# Substitutions in a minibinder against a nuclear transport factor 2 family protein

A lone tryptophan marked the binding site, sharing a helix with an isoleucine and a methionine to form a hydrophobic patch. It belonged to the target, a nuclear transport factor 2 family protein from Hyphomicrobiales.

Target sequence: MLGVACAQAGDKRLPVLTSDANRELVALDRDLIEQRIRAMWELRRRGEVKEVGALLAHDCVYSGKTWFGKPVSIRREGREACLEWARQINAMVQNVGMTVLNLVIDGEQAAACRRIKLRERGSGRVEEVVVCSYMRFRGGEVVEIVEYPDTLAIMRLLGD

Starting minibinder, 68 residues: MLSDNLNIELEDEEEQKELKEYARKLEKELIREFPDDPDAVSALFLKGVLRYIFLGKPAKSVKDIKKN

Predicted starting complex, target first:
Amino acid sequence: MLGVACAQAGDKRLPVLTSDANRELVALDRDLIEQRIRAMWELRRRGEVKEVGALLAHDCVYSGKTWFGKPVSIRREGREACLEWARQINAMVQNVGMTVLNLVIDGEQAAACRRIKLRERGSGRVEEVVVCSYMRFRGGEVVEIVEYPDTLAIMRLLGD
Amino acid sequence: MLSDNLNIELEDEEEQKELKEYARKLEKELIREFPDDPDAVSALFLKGVLRYIFLGKPAKSVKDIKKN
């Protein structure tokens, strides 16, 4: 997705007519990107999954990636699939606390690590899971989320 | 169906096929056990699939998933 919509500001672009032809990147203020990331995390913490949809691009892709003797990848393509995954996670676990360890924003990209206290609802097990994430924005909406969770913590949460 | 939308990728094609078959059977049993509780089906399905993948522990029954 190389979206440059060229409002004809004019000087760096191929011959693009008035306002659009190339998929202009709308540069977002760093503060607005941070606000949207933190809003998404708070909605997820509260279990308000439907509301997350307003922050996602229609074609948003989620990937969860981990390694346990072999690579395991979970991929959801599209806003609705991303929301369904979030609903499945929320049905299985409850977020009972979250600490942002760091957040770095560069243009329309962000990377972060969070420590999330999760309670598995069936067993009552509680584990702290560190998750590192990459997020990419387009026009103020999230188009990509990649998560790298602590595999051992997940295994303890799923235990016997 | 949850199992039709299971986009969990393993590098080994045979393991991927086994995962899909396991997930399909698991979902059928969960729907049978909880025909009026889609949230329970969704939560136990995900838990059962993740336990299979990460712990190597295929559920022996729906009770097995709930107990663990």

The binder's second helix laid Leu46 against that tryptophan, target Trp85, while a binder loop formed backbone hydrogen bonds with a target strand at Ser73 and Arg75. All structures and outcomes here were computed, and none was measured in a laboratory. Each candidate carried substitutions in the binder and was compared with the baseline, the best design up to that point.

## Leu2Phe

The first candidate put phenylalanine in place of Leu2, a loop residue that grazed target Glu84 and Gln88. Predicted binding was essentially unchanged. The ring rested more fully on both residues without evident benefit, and leucine stayed.

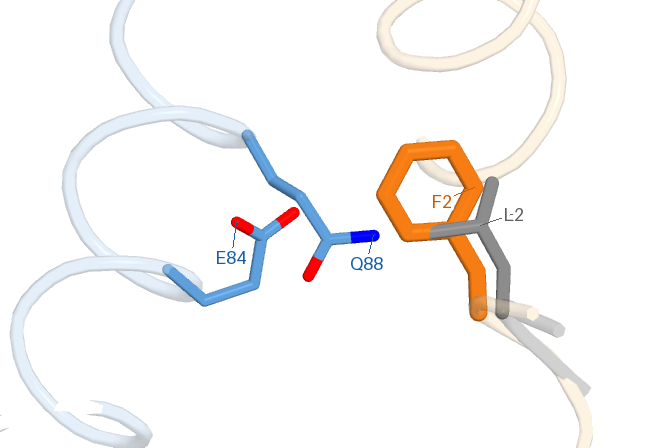
Leu2Phe beside target Glu84 and Gln88, with the old side chain gray, the new one orange and target residues blue. Only one of the repeated predictions is pictured each time, with dashes for its possible hydrogen bonds; the discussion ignores those that don't recur across predictions.

## Arg51Lys

Arg51, in the second helix, lay against target Leu158 and hydrogen-bonded to the backbone of Leu158 and Gly159. With lysine there, computed binding went down, so arginine remained. Lysine made the same contacts, which left the loss unexplained, although arginine's broader guanidinium group may have offered better bonding geometry.

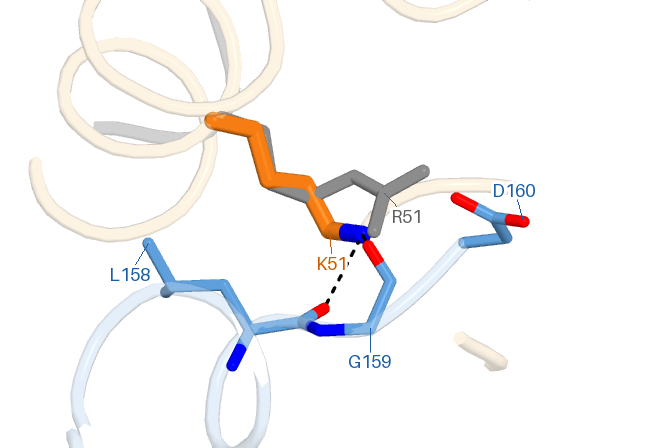
Arg51Lys with target Leu158, Gly159 and Asp160.

## Lys47Phe

Phenylalanine replaced Lys47, which reached from the second helix across target Met92 to form a salt bridge with Glu120. Predicted affinity was far lower, and the substitution was discarded. The binder could no longer be placed reliably, plausibly because a bulky, neutral ring could not replace the charge pair.

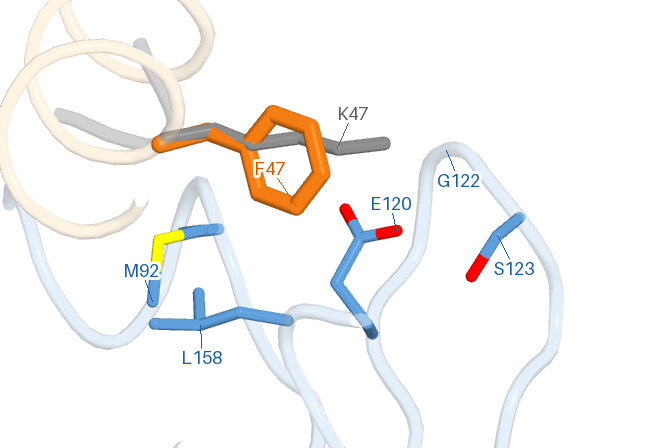
Lys47Phe with target Met92, Glu120 and nearby residues.

## Ser42Ala

Ser42, in the second helix, only brushed target Gln88 and Ala91. Changing it to alanine was computed to be favorable, and this candidate became the baseline. Ala42 settled against target Gln88, although binder Arg51 lost its hydrogen bond to target Gly159. Closer packing and alanine's greater helix propensity may both have contributed.

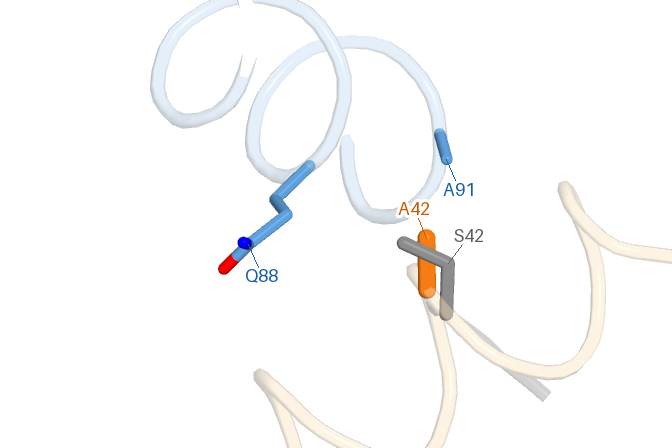
Ser42Ala beside target Gln88 and Ala91.

## Arg51Gln and Leu55Met

This candidate combined glutamine for Arg51, which contacted target Leu158, with methionine for Leu55, a helix neighbor touching target Met155, Leu158 and Asp160. The pair was expected to hurt greatly and was dropped. Gln51 kept the backbone hydrogen bond but lost its packing, while Met55 rested only on target Gly159. Binder Phe54 gained contacts, evidently without compensating. Neither substitution could be blamed alone.

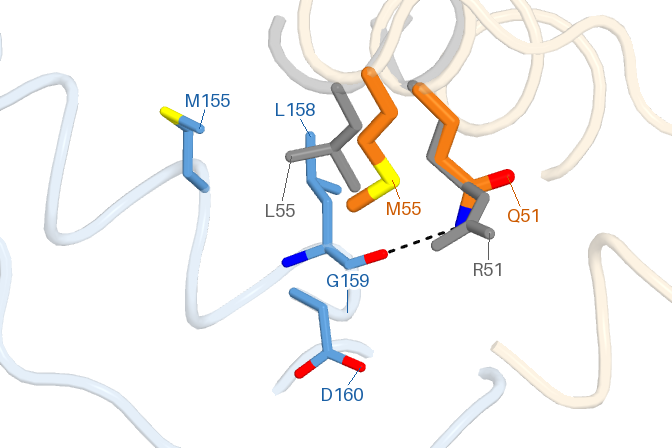
Arg51Gln and Leu55Met with target Met155, Leu158, Gly159 and Asp160.

## Pro38Glu

Glutamate replaced Pro38, which sat early in the second helix without lasting target contact. Computed binding stayed about level, and the baseline stood. Glu38 merely skimmed target Arg87, probably too loosely for the opposite charges to matter.

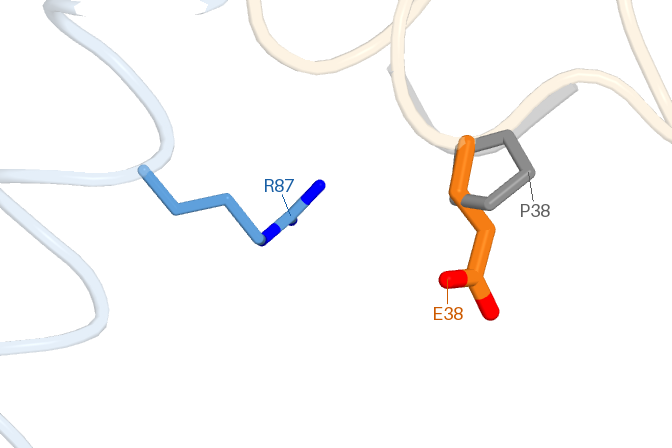
Pro38Glu near target Arg87.

## Phe54Met

Phe54, late in the second helix, lay against target Thr66, Thr151 and Leu158. Methionine there left predicted affinity about the same and was not adopted. It met target Phe68, Met155 and Leu158, while binder Arg51 and Leu55 lost some packing, suggesting a roughly even exchange.

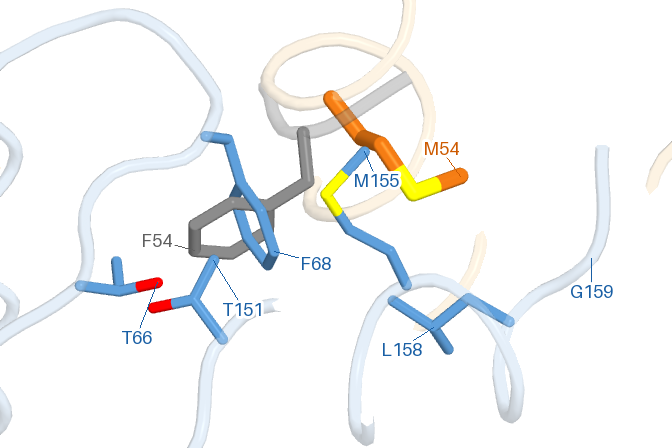
Phe54Met among target Thr66, Phe68, Thr151, Met155 and Leu158.

## Leu10Phe

Leu10, a loop residue resting on target Val72, became phenylalanine. The substitution was computed to be roughly neutral, so leucine was retained. The ring reached target Lys70 as well as Val72, but the extra contact apparently added little.

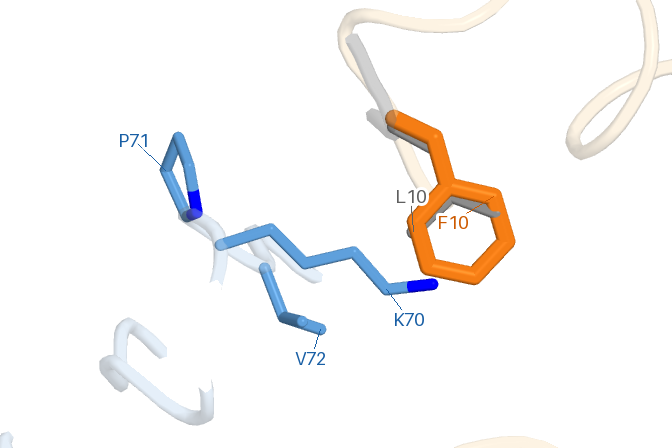
Leu10Phe beside target Lys70, Pro71 and Val72.

## Asn7Gly

Glycine replaced Asn7, a loop residue that leaned on target Arg75 and paired with it backbone to backbone. Predicted binding was improved, and Gly7 joined Ala42 in the baseline. The hydrogen bond survived, and binder Leu6 gained a backbone hydrogen bond to target Arg76, while binder Ile8 stopped packing against target Ile74. Glycine's conformational freedom may have let the loop follow the strand more comfortably.

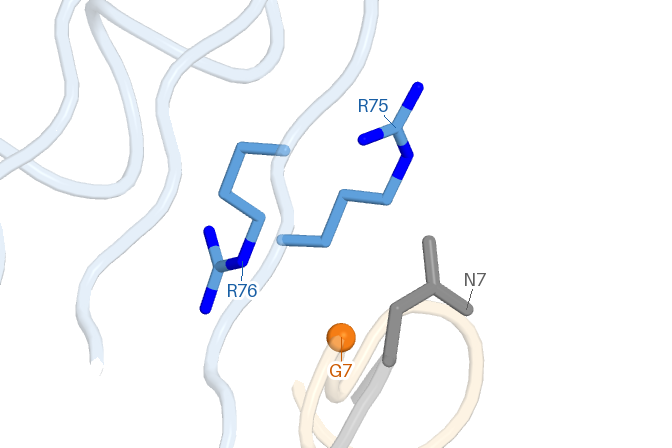
Asn7Gly with target Arg75 and Arg76.

## Ala43Val

Ala43, in the second helix, sat against target Ala91 and Met92. When it became valine, computed binding went down sharply, and the candidate was rejected. Valine touched the same residues, but binder Asp39 lost a salt bridge with target Arg87, and binder Ala42 lost its packing against target Gln88. The branched side chain probably wedged the helices apart.

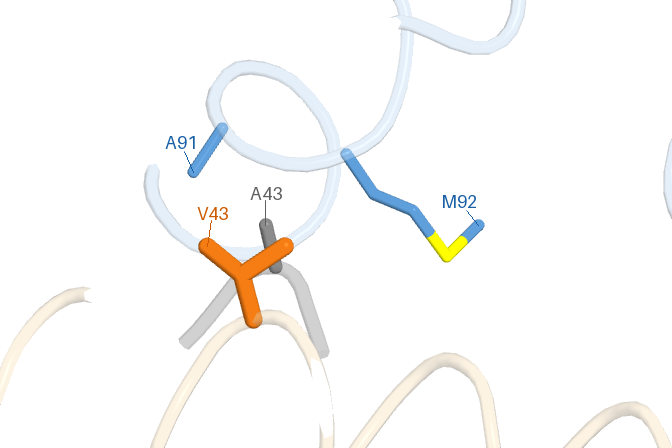
Ala43Val against target Ala91 and Met92.

## Lys66Met

Lys66, in the third helix and without persistent target contact, was changed to methionine. Predicted binding was effectively unchanged, as might be expected when methionine also found no partner. Lysine stayed.

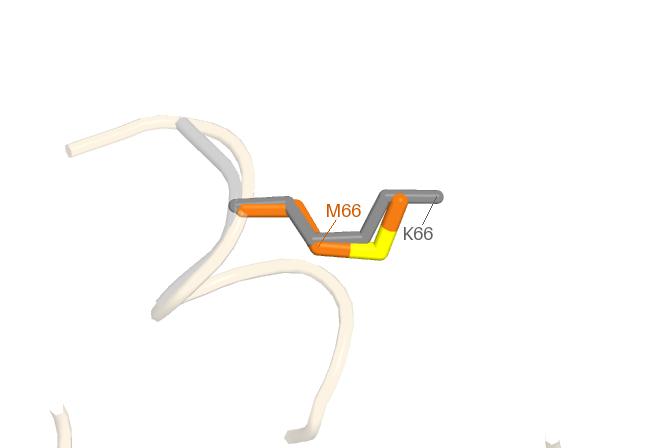
Lys66Met, with no target residue close enough to draw.

## Ala43Gly and Phe54Leu

Glycine replaced Ala43, beside target Ala91 and Met92, while leucine replaced Phe54, beside target Thr66, Thr151 and Leu158. Predicted affinity was higher, and both entered the baseline. Gly43 made only glancing contacts, and Leu54 lay against target Phe68 and Met155. Binder Ile53 also reached Phe68, though binder Arg51 and Leu55 lost packing. Relief of crowding at position 43 would fit the valine result, but neither substitution was tested alone.

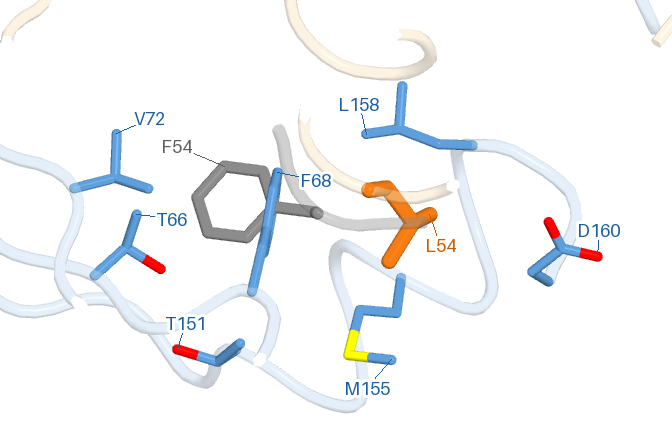
Phe54Leu among target Thr66, Phe68, Thr151, Met155 and Leu158.

## Lys66Met revisited

On this baseline, Lys66 lightly touched target Glu120, Gly122 and Ser123. Methionine was again expected to make little difference and was not kept. It brushed only Gly122 and Ser123, suggesting that the position remained peripheral.

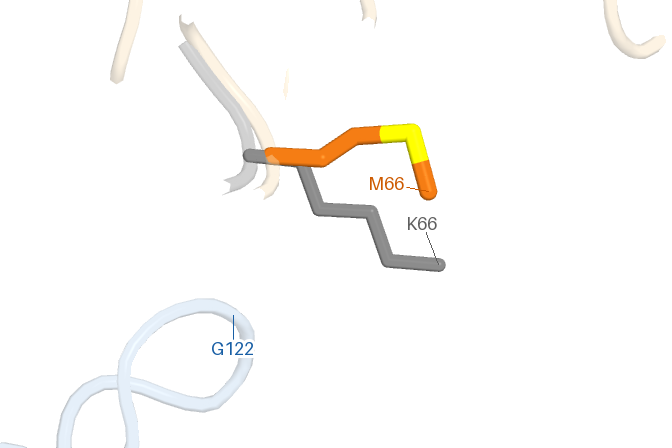
Lys66Met near target Gly122.

## Leu6Ile

Isoleucine replaced Leu6, a loop residue now in faint contact with target Arg76. Computed binding hardly moved, and the baseline held. The contact stayed faint. Binder Ile8 gained packing against target Trp85 as binder Ile53 lost it against target Val72, changes that perhaps canceled.

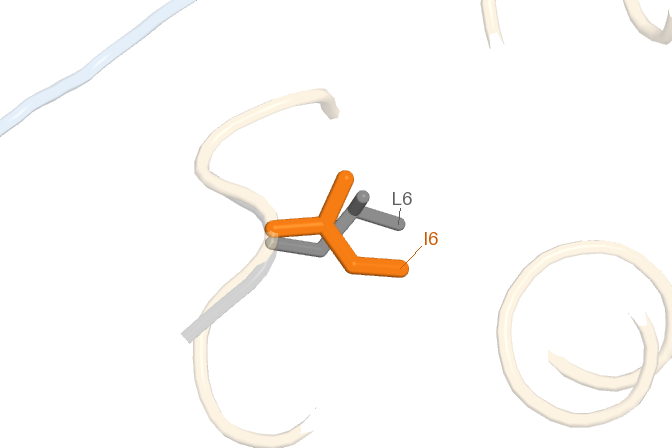
Leu6Ile, with no target residue near enough to show.

## Asn68Asp

The binder's terminal Asn68, which made a backbone hydrogen bond to target Arg125, became aspartate. This was computed to be unfavorable, so asparagine remained. The bond disappeared, leaving marginal contacts with target Ser123, Arg125, Leu158 and Gly159. Extra negative charge may have repositioned the chain end, despite the nearby arginine.

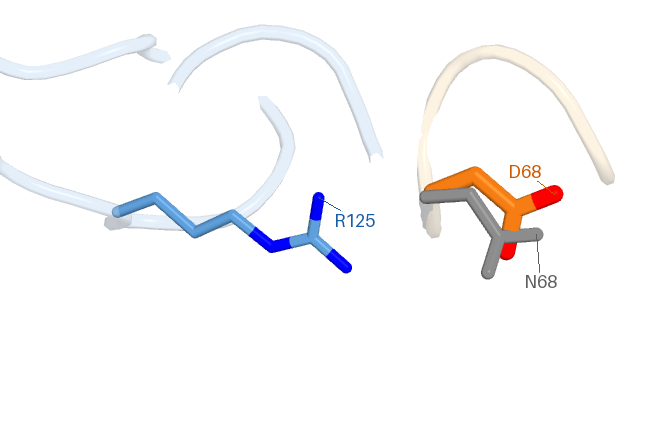
Asn68Asp beside target Arg125.

## Gly7Gln

Glutamine replaced Gly7, whose backbone paired with that of target Arg75. Predicted binding was reduced, and glycine stayed. The hydrogen bond persisted, and binder Ile8 and Leu55 regained packing while binder Ile53 and Leu54 lost some. As with asparagine, a side chain here may have restricted the loop.

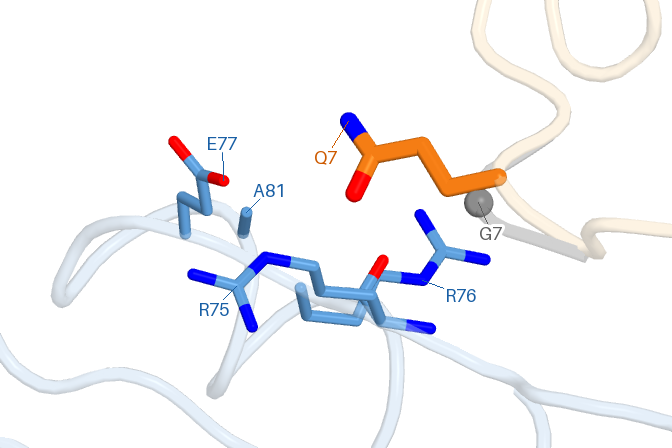
Gly7Gln with target Arg75, Arg76, Glu77 and Ala81.

## Glu9Asp and Lys47Glu

Aspartate replaced Glu9, whose loop backbone paired with target Ser73, and glutamate replaced Lys47, the partner of target Met92 and Glu120. Predicted affinity was much lower, and neither was kept. No dependable binding arrangement emerged. Repulsion between binder Glu47 and target Glu120 was a likely cause, consistent with Lys47Phe also removing the salt bridge, but Asp9 could have contributed.

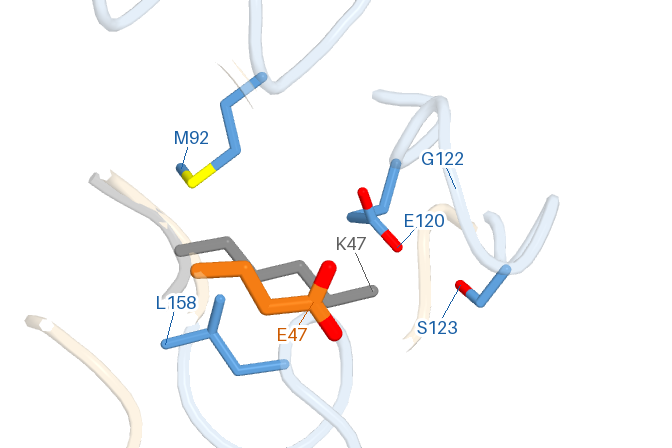
Lys47Glu laid onto the earlier design's pose, with target Met92, Glu120 and nearby residues.

## Leu54Asn

Leu54, resting on target Phe68 and Met155, became asparagine. Predicted binding was about unchanged, and leucine was retained. Asparagine kept both contacts, while binder Leu10 and Ile53 shifted their packing to target Lys70. Position 54 apparently did not require a hydrophobic side chain.

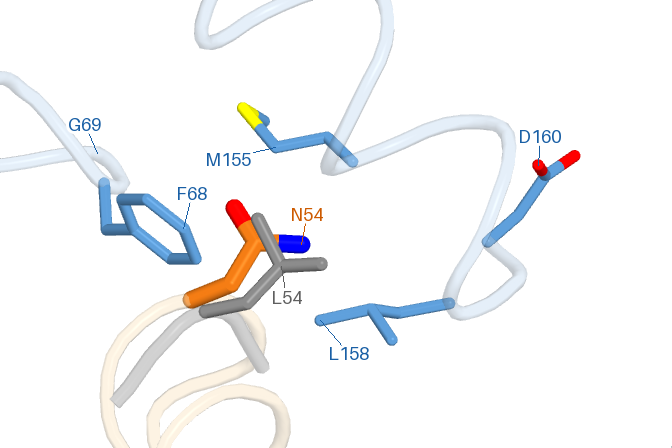
Leu54Asn with target Phe68, Met155 and nearby residues.

## The resulting design and the target's preferences

The best design carried Asn7Gly, Ser42Ala, Ala43Gly and Phe54Leu. Its predicted affinity was far higher than that of the starting design, and its interface was modeled with confidence.

Final sequence: MLSDNLGIELEDEEEQKELKEYARKLEKELIREFPDDPDAVAGLFLKGVLRYILLGKPAKSVKDIKKN

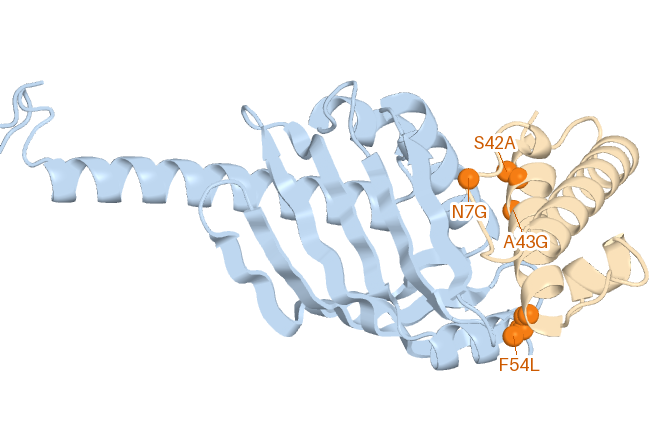
The final complex, with the target pale blue, the binder pale orange and side chains that differ from the start as orange spheres.

The predictions favored a binder helix with a hydrophobic face: Leu46 against target Trp85, Ile89 and Met92, Leu50 against target Phe68, Met92 and Leu158, and Ile53 against target Phe68 and Val72. These positions were never varied, so their importance was inferred from contacts. Around them, the preferred residues were lysine at 47 opposite target Glu120, arginine at 51 for the backbone of target Leu158, and asparagine rather than aspartate at 68 beside target Arg125.

Small residues were favored where the chains ran close: glycine at 7 along the target strand, alanine at 42, and alanine or glycine at 43. Position 54 tolerated varied chemistry, and larger rings at 2 and 10 brought no clear gain. The predictions argued most strongly against added bulk at 43, loss of the positive charge at 47, and the combination of Arg51Gln with Leu55Met.